The target was a thioesterase from Legionellaceae.

Target sequence: MNLISDHQHNIRVYAEDVDYMGIVYHANYLCYLERARTELLRQNNLILSEFEKSDILFAIHELTINYVFPARLDDQLTIKTEIKEFRACSFLFNQEISNQHKQLICRASVQVVCVGSNLKPKRLPNIMRNE

Starting nanobody, numbered sequentially along the chain: QVQLQESGGGLVQPGGSLRLSCAASGDVVRIGISGWYRQAPGHQRELVAVKFPGGKTYYTESVKGRFTISRDNARKMVYLQMNSLKPEDTAVYYCNARILSATPSKAVLKWYWGQGTQVTVSS

In silico complex, binder last:
């Protein structure tokens, strides 16, 4: 199976996501970004709960978000996710969020590592390493 | 800039107790996965204890039942309570934590190491 390396995830900003001024809380961007990464993995039949049963965890090693423009209540956000590179035990996501007007909301870089419950690195599953 | 600083080390007799503290400073929003490592002279750094955000803990076998890790996010602190200390516990102890930090324009989630604190168990 060839690994799909990019994905587009769409969400709407709801009242629960914003402060009293209608602006999305910084923490909610992390949730949006994680949902998008999870869906890219799911599209490749990489189901996080299934890997957990085999003591395989995909843990964030490092995440950086640069905020450019606020997202607001009722915005329709497009989250573009790309796997930029693979290594023996890790991979790097690049993510961008834009609104319905094509304005850039934020950019993120997310390094994920494959680990066991003892936090020691494990090699990526064979299907992720070019079958 | 986020920094981790350990304290509470020192010299103690076998059977004694120490409480190590690790203070996180800077633009800290949350301390996530937290742990303690130790390194004796001539040895590799080894994991001692981990506390996960959901409350699960891990302890290396040699300290299980004697050491307790805890975290206080309100105070931005990680602790290691060490009881029934043995000469074999002599080492430099390092705090390690995955920390979310943020300014209005940027957020970073990554691992940080402290500088270490010496624990010496001898008569």
């Amino acid at each position: 199976m060839n690994l799909i390396s990019d994905h587009q995830h769409n969400i709407r900003v709801y009242a629960e996501d914003v402060d009293y001024m209608g602006i999305v809380y910084h923490a909610n961007y992390l949730c949006y970004l994680e949902r998008a990464r999870t869906e890219l993995l799911r599209q490749n039949n990489l189901i996080l709960s299934e890997f957990e049963k085999s003591d395989i965890l995909f843990a964030i090693h490092e995440l950086t978000i640069n905020y450019v423009f606020p997202a607001r209540l009722d915005d329709q956000l497009t989250i573009k996710t790309e796997i930029k590179e693979f290594r023996a035990c890790s991979f790097l996501f690049n993510q961008e969020i834009s609104n319905q007007h094509k304005q850039l909301i934020c950019r993120a870089s997310v390094q994920v590592v494959c680990v066991g419950s003892n936090l020691k690195p494990k090699r990526l599953p064979n299907i992720m390493r070019n079958e | 800039q986020v920094q981790l600083q350990e304290s509470g080390g020192g010299l103690v007799q076998p059977g004694g107790s120490l409480r190590l503290s690790c203070a996180a400073s800077g633009d800290v929003v949350r301390i996530g996965i937290s742990g303690w490592y130790r390194q004796a002279p001539g040895h590799q750094r080894e994991l001692v204890a981990v506390k996960f955000p959901g409350g699960k803990t891990y302890y290396t076998e040699s300290v299980k039942g004697r050491f307790t890790i805890s975290r206080d996010n309100a105070r931005k602190m990680v602790y290691l309570q060490m009881n029934s200390l043995k000469p074999e516990d002599t080492a430099v102890y390092y705090c390690n934590a995955r920390i979310l930090s943020a300014t209005p324009s940027k957020a970073v989630l990554k691992w940080y190491w402290g500088q270490g604190t010496q624990v010496t168990v001898s008569s």

All structures and binding outcomes described here were computed, and none was measured experimentally.

Round 1 introduced F52W in CDR2 of the binder, where Phe52 lay against target Leu119. With this substitution, predicted affinity rose far above that of the starting design, and the variant became the reference. Trp52 kept Leu119, added target Leu57, Ala59, Val115 and Ser117, and hydrogen-bonded to the Ser117 backbone. Binder Trp111 also gained contact with Leu119. The larger indole ring probably covered more of this nonpolar patch while supplying a donor that phenylalanine lacks.

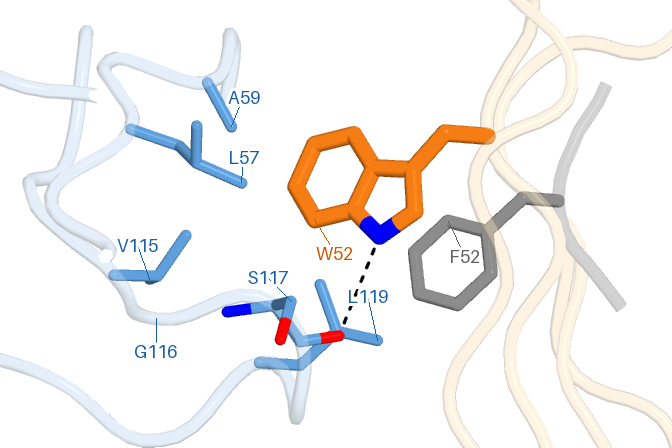
F52W with target Leu57, Ala59, Val115, Gly116, Ser117 and Leu119, showing the old side chain in gray, the new one in orange and target residues in blue. These views use one predicted model apiece and draw its polar contacts as dashes; some don't hold up in repeat predictions, and the text doesn't count them.

Round 2 applied K106Q/K110R in CDR3, where the lysines rested on target Thr64 and Glu62, respectively. The variant's modelled affinity was higher than that of the reference, and both substitutions were carried forward. Gln106 kept Thr64 and hydrogen-bonded to target Asn66, while Arg110 formed a salt bridge with Glu62. Either polar interaction could have helped, but the round did not separate them.

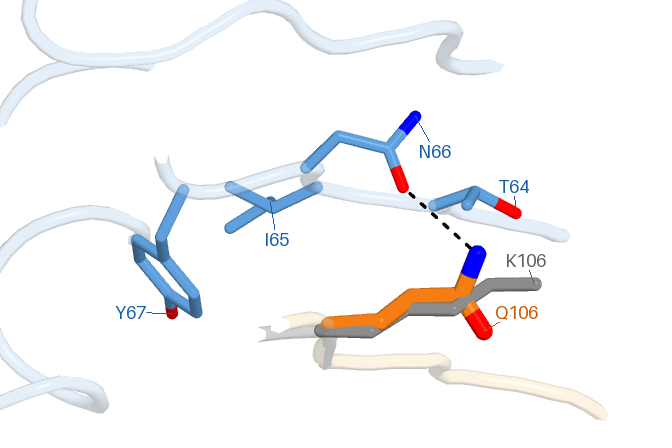
K106Q with target Thr64, Ile65, Asn66 and Tyr67.

Round 3 examined V50M at a CDR2 valine that touched target Leu119. The variant came out far behind the reference in predicted binding and was dropped. Met50 still reached Leu119, but binder Trp52 lost target Leu57 and Ala59, and framework Leu47 lost target Asn118. The longer side chain may have crowded the site and unsettled its neighbours.

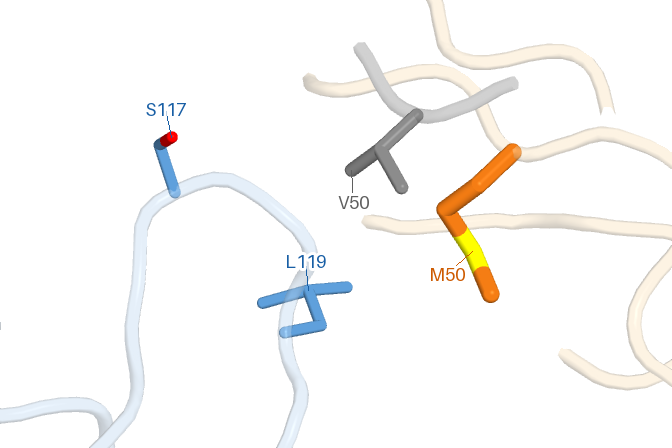
V50M with target Ser117 and Leu119.

Round 4 combined L100I/S105Y in CDR3. Binder Leu100 contacted target Leu30, and Ser105 shared a backbone hydrogen bond with target Tyr67. Swapping in the pair gave a weaker predicted binder, so the reference stood. Ile100 and Tyr105 preserved those same interactions, leaving the decline unexplained by the contacts and attributable to neither substitution alone.

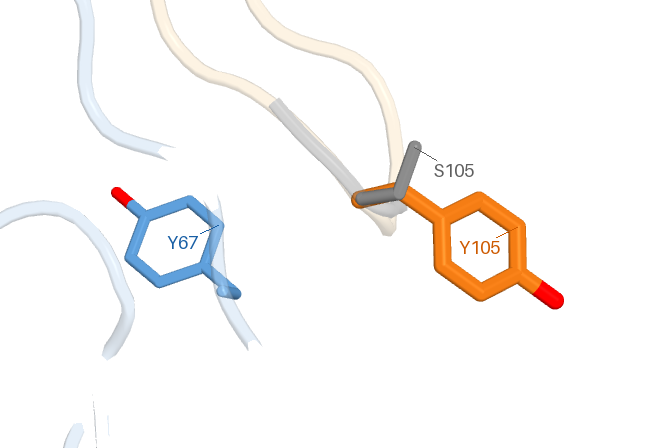
S105Y with target Tyr67.

Round 5 made Y58N in CDR2, where the tyrosine lay across target loop residues Ser117 and Asn118. The substitution greatly weakened computed binding and was discarded. Asn58 still touched both residues, although binder Leu109 lost its side-chain contact with target Leu63. A small amide probably covered the loop less well than an aromatic ring, and the distant loss suggested a shift in how the binder sat.

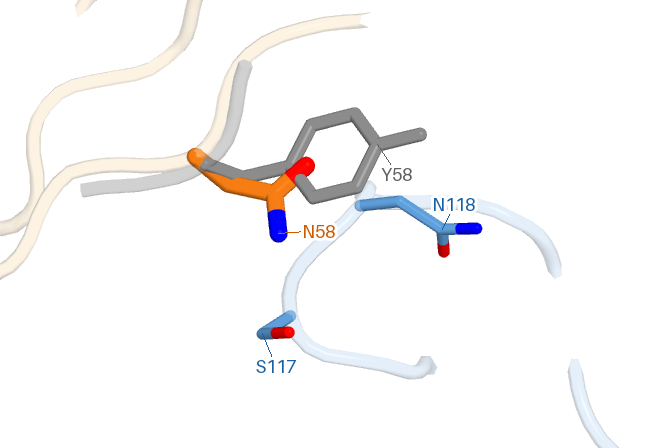
Y58N with target Ser117 and Asn118.

Round 6 tested R110V, replacing the CDR3 arginine that lay against target Glu62 and formed a salt bridge with it. Given this change, the variant was expected to fall far short of the reference. It could not be placed reliably on the target, so its contacts were unknown. A short, uncharged valine would presumably offer the glutamate neither the reach nor the complementary charge of arginine.

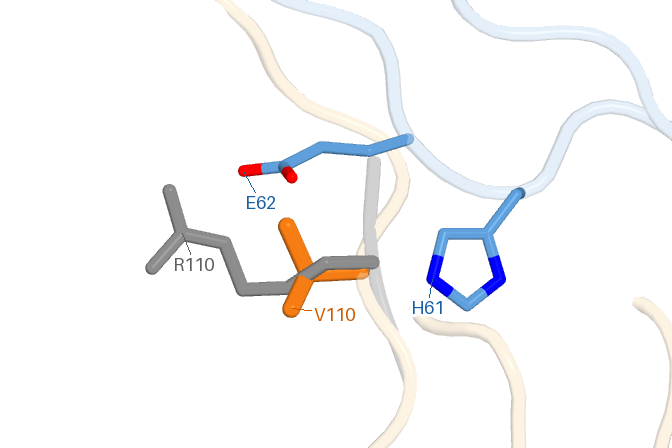
R110V laid onto the pose of the earlier design, with target His61 and Glu62.

Round 7 introduced A107L in CDR3. Binder Ala107 hydrogen-bonded to target Ile65 through the backbone and nestled against Ile65 and Tyr67. With leucine here, predicted affinity fell sharply, and the reference was retained. Leu107 made no persistent contact with the target. A space that suited a methyl group may have been too tight for leucine, disrupting the backbone pairing.

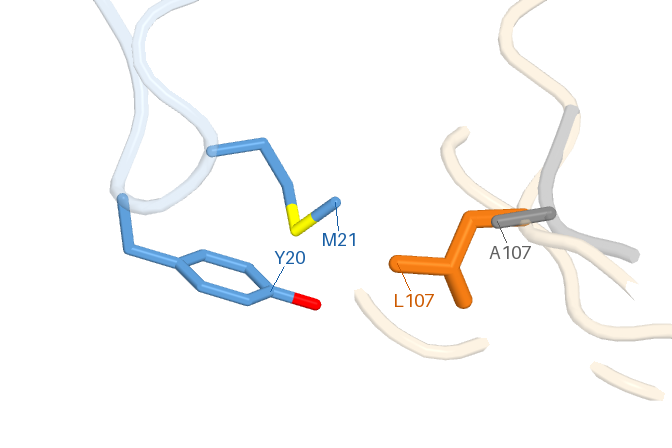
A107L with the old binder laid onto the new pose, alongside target Tyr20 and Met21.

Round 8 tried A107Y, again replacing the alanine beside target Ile65 and Tyr67. Modelled affinity appeared far lower than that of the reference, and the variant was set aside. Tyr107 kept the backbone bond and both side-chain contacts, and also reached target His26, Ala27 and Leu30. These added contacts did not account for the result. Together with round 7, it suggested that bulk here carried a steric cost even when the side chain found partners.

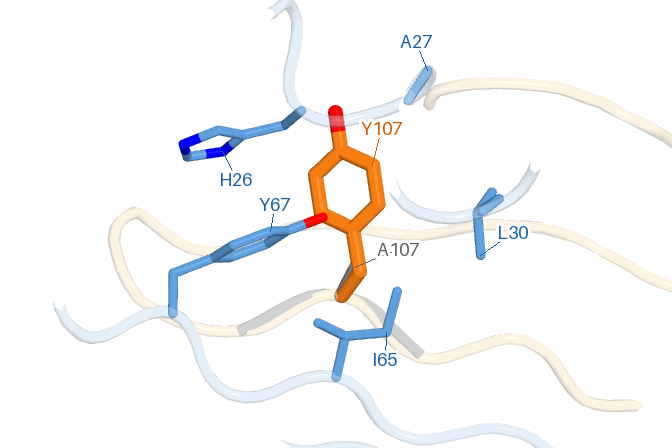
A107Y with target His26, Ala27, Leu30, Ile65 and Tyr67.

Round 9 paired Q106M/A107Y. Binder Gln106 touched target Thr64 and hydrogen-bonded to Asn66, while Ala107 adjoined Ile65 and Tyr67. The pair finished well behind the reference in predicted binding and was not kept. Met106 retained Thr64 without the Asn66 bond. Tyr107 contacted target His26, Ala27, Leu30 and Tyr67, but held Ile65 only through the backbone. Since A107Y alone had caused a large decline, the tyrosine was probably sufficient to explain this one.

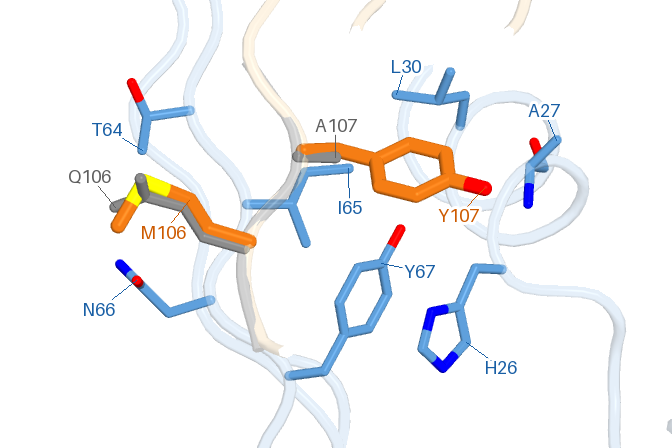
Q106M/A107Y with target His26, Ala27, Leu30, Thr64, Ile65, Asn66 and Tyr67.

Round 10 made the reversion W52F. In the reference, binder Trp52 covered target Leu57, Ala59, Ser117 and Leu119 and bonded to the Ser117 backbone. Restoring phenylalanine produced a much weaker predicted binder, so tryptophan stayed. Phe52 lost Ala59 and the hydrogen bond, while binder Leu109 and Trp111 lost packing against target Leu63 and Leu119, respectively. This mirrored round 1 and suggested that the indole also helped seat CDR3.

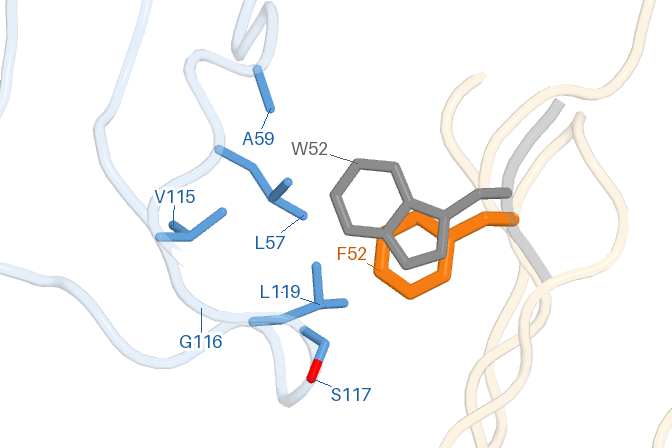
W52F with target Leu57, Ala59, Val115, Gly116, Ser117 and Leu119.

Round 11 applied S105R/R110G, altering the binder serine paired with the backbone of target Tyr67 and the arginine paired with target Glu62. Together they severely weakened computed binding and were discarded. No dependable binding arrangement emerged. Removing the basic side chain at position 110 was a plausible cause in light of round 6, although a contribution from Arg105 could not be excluded.

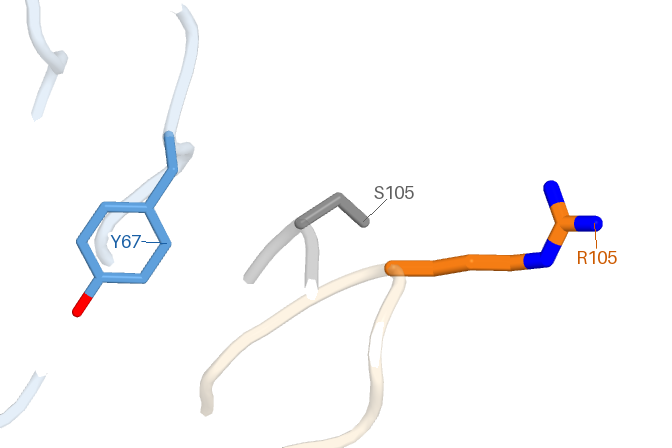
S105R laid onto the pose of the earlier design, with target Tyr67.

Round 12 combined R30K/L100D. Binder Arg30 in CDR1 only grazed target Ala27 and Leu30, whereas Leu100 sat against Leu30. The variant was expected to bind far less well than the reference, which remained in place. Its position on the target was uncertain. A carboxylate beside a nonpolar helix surface would likely be costly to desolvate, but the effect of Asp100 was not separated from that of Lys30.

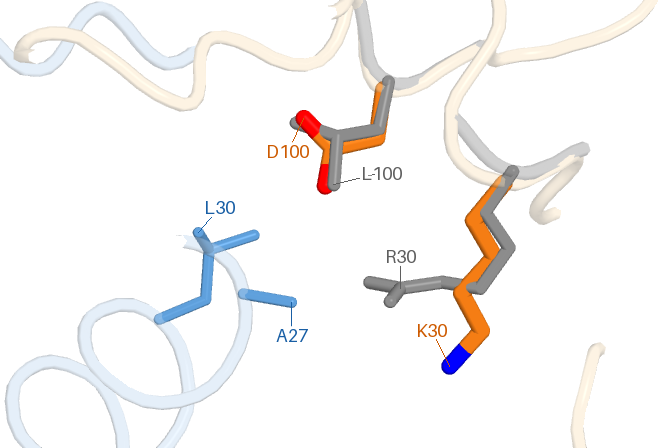
R30K/L100D laid onto the pose of the earlier design, with target Ala27 and Leu30.

Round 13 introduced A102I/L109I in CDR3. Binder Ala102 had no lasting target contact, while Leu109 touched target Ile60 and Leu63 and formed a backbone hydrogen bond with the latter. With both substitutions, predicted affinity increased, and this variant became the reference. Ile102 settled against target His26 and Ala27, and Ile109 added Leu30 to the existing interactions. Fuller nonpolar coverage of the helix probably helped, though neither isoleucine was tested alone.

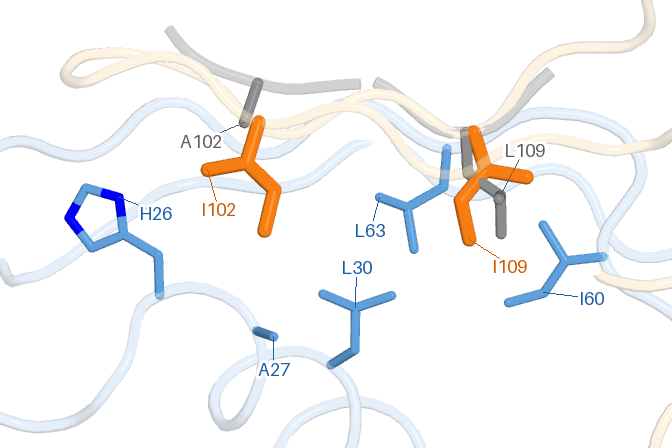
A102I/L109I with target His26, Ala27, Leu30, Ile60 and Leu63.

Round 14 examined R110K at the binder's salt bridge to target Glu62. Modelled affinity seemed about the same as that of the reference, and arginine was kept. Lys110 only brushed target His61 and Glu62. The salt bridge itself therefore appeared dispensable. Set against the valine and glycine variants, the result suggested that a long, positively charged side chain mattered more than a particular bond.

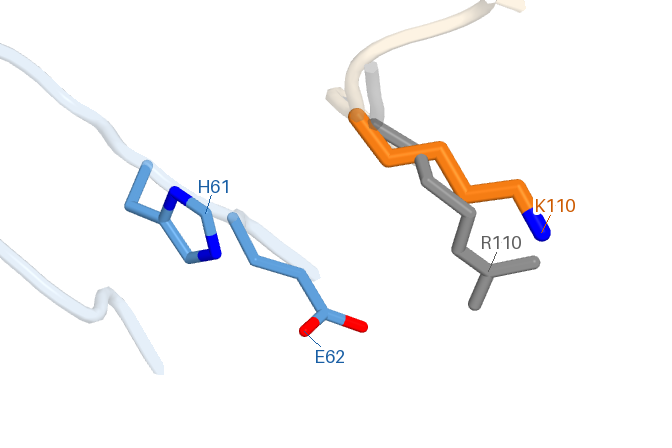
R110K with target His61 and Glu62.

Round 15 tested Q106M alone, replacing the glutamine that contacted target Thr64 and bonded to Asn66. The variant came out roughly level with the reference in predicted binding and was not adopted. Met106 made only glancing contact with target Thr64, Ile65, Asn66 and Tyr67. The Asn66 bond thus seemed to contribute little in this background, consistent with Tyr107 having driven the decline in round 9.

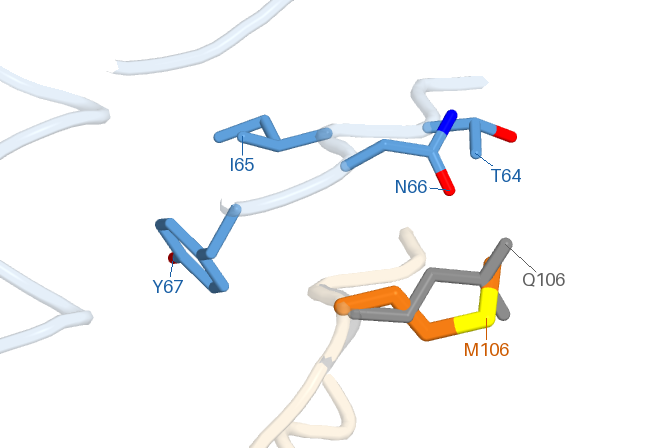
Q106M with target Thr64, Ile65, Asn66 and Tyr67.

Round 16 paired L100S/S105F, at the binder residues facing target Leu30 and Tyr67, respectively. Swapping them in left a far weaker predicted binder, and the reference was unchanged. Ser100 had no stable target contact, whereas Phe105 kept the backbone bond to Tyr67. Loss of nonpolar contact with Leu30 was a likely factor, but an aromatic residue at position 105 had also accompanied the decline in round 4.

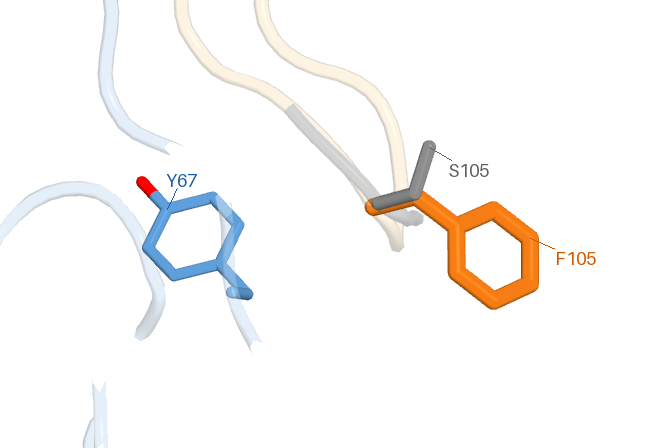
S105F with target Tyr67.

Round 17 applied T103S/S105M in CDR3, where Thr103 lightly touched target His26 and Ser105 paired with the backbone of target Tyr67. The substitutions left computed binding essentially as it was and were not carried forward. Ser103 made a backbone hydrogen bond to His26, and Met105 preserved the Tyr67 bond. Position 105 apparently tolerated a longer, flexible side chain, perhaps because it engaged the target through its main chain.

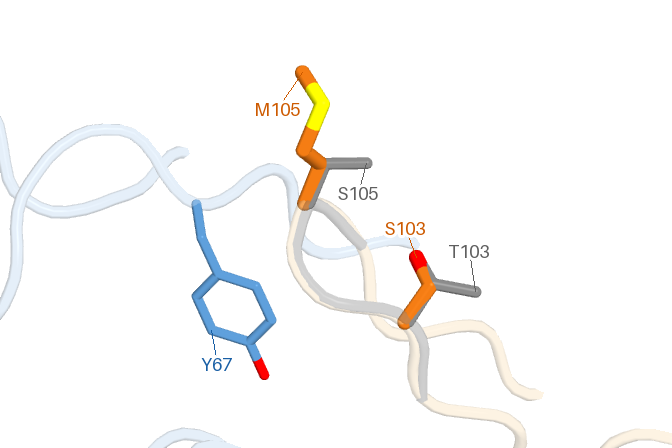
T103S/S105M with target Tyr67.

Round 18 combined Y58E/V108L. Binder Tyr58 rested on target Ser117 and Asn118, and Val108 in CDR3 had marginal contact with target Leu63. Given this pair, binding was expected to fall far below that of the reference, and the variant was dropped. The modelling found no reliable placement for it. Loss of the aromatic ring was a plausible cause, as in round 5, although the role of Leu108 remained unresolved.

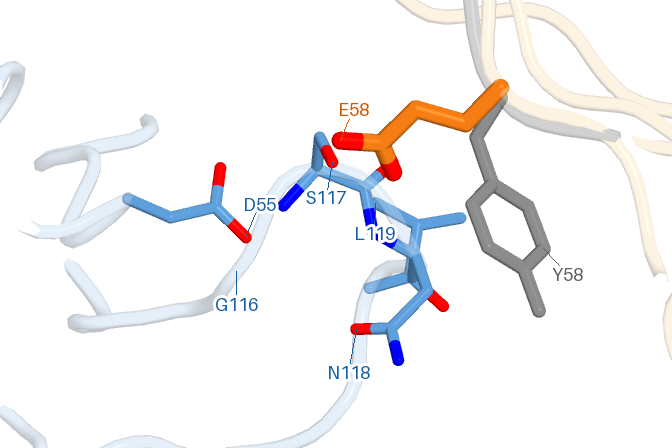
Y58E laid onto the pose of the earlier design, with target Asp55, Gly116, Ser117, Asn118 and Leu119.

The best design overall was the round 13 variant, which carried F52W/A102I/K106Q/L109I/K110R. Its interface was modelled with confidence, and it was predicted to bind far better than the starting nanobody.

Final sequence: QVQLQESGGGLVQPGGSLRLSCAASGDVVRIGISGWYRQAPGHQRELVAVKWPGGKTYYTESVKGRFTISRDNARKMVYLQMNSLKPEDTAVYYCNARILSITPSQAVIRWYWGQGTQVTVSS

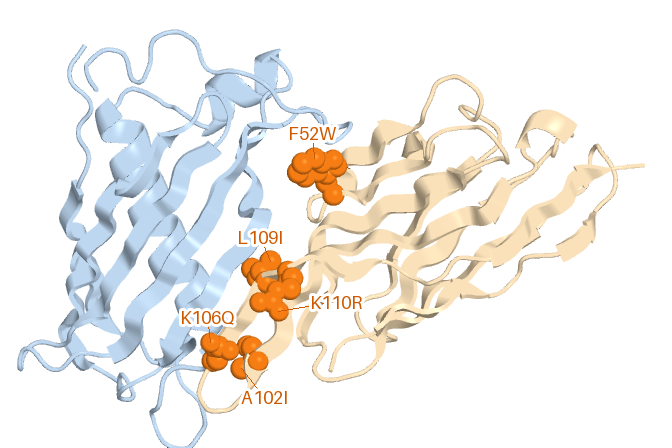
The whole final complex, with the target in pale blue, the binder in pale orange and side chains differing from the start as orange spheres.

At the target patch formed by Leu57, Ala59, Val115 and the Ser117–Leu119 loop, the predictions favored tryptophan at binder position 52, with its broad ring and hydrogen-bond donor. They also favored a compact valine at 50 and an aromatic tyrosine at 58. Phenylalanine at 52, methionine at 50 and asparagine at 58 each carried a large predicted cost.

Along the target strand from Ile60 to Tyr67, the favored designs kept backbone hydrogen bonds from binder residues 105, 107 and 109, together with a bond from Arg98 to the Ile60 backbone. Position 107 called for a small side chain, with alanine strongly preferred to leucine or tyrosine. Position 110, opposite target Glu62, suited arginine or lysine, and short uncharged residues there were best avoided. Position 106 was more permissive, accepting glutamine or methionine.

Against the target helix bearing His26, Ala27 and Leu30, the predictions favored aliphatic side chains, namely leucine at binder position 100 and isoleucines at 102 and 109. Polar or acidic residues at 100 and aromatic residues at 105 appeared only in variants predicted to bind less well, though all this evidence came from paired substitutions. Overall, the predictions favored added bulk only where there seemed to be room for it without disturbing the strand pairing or neighbouring side chains.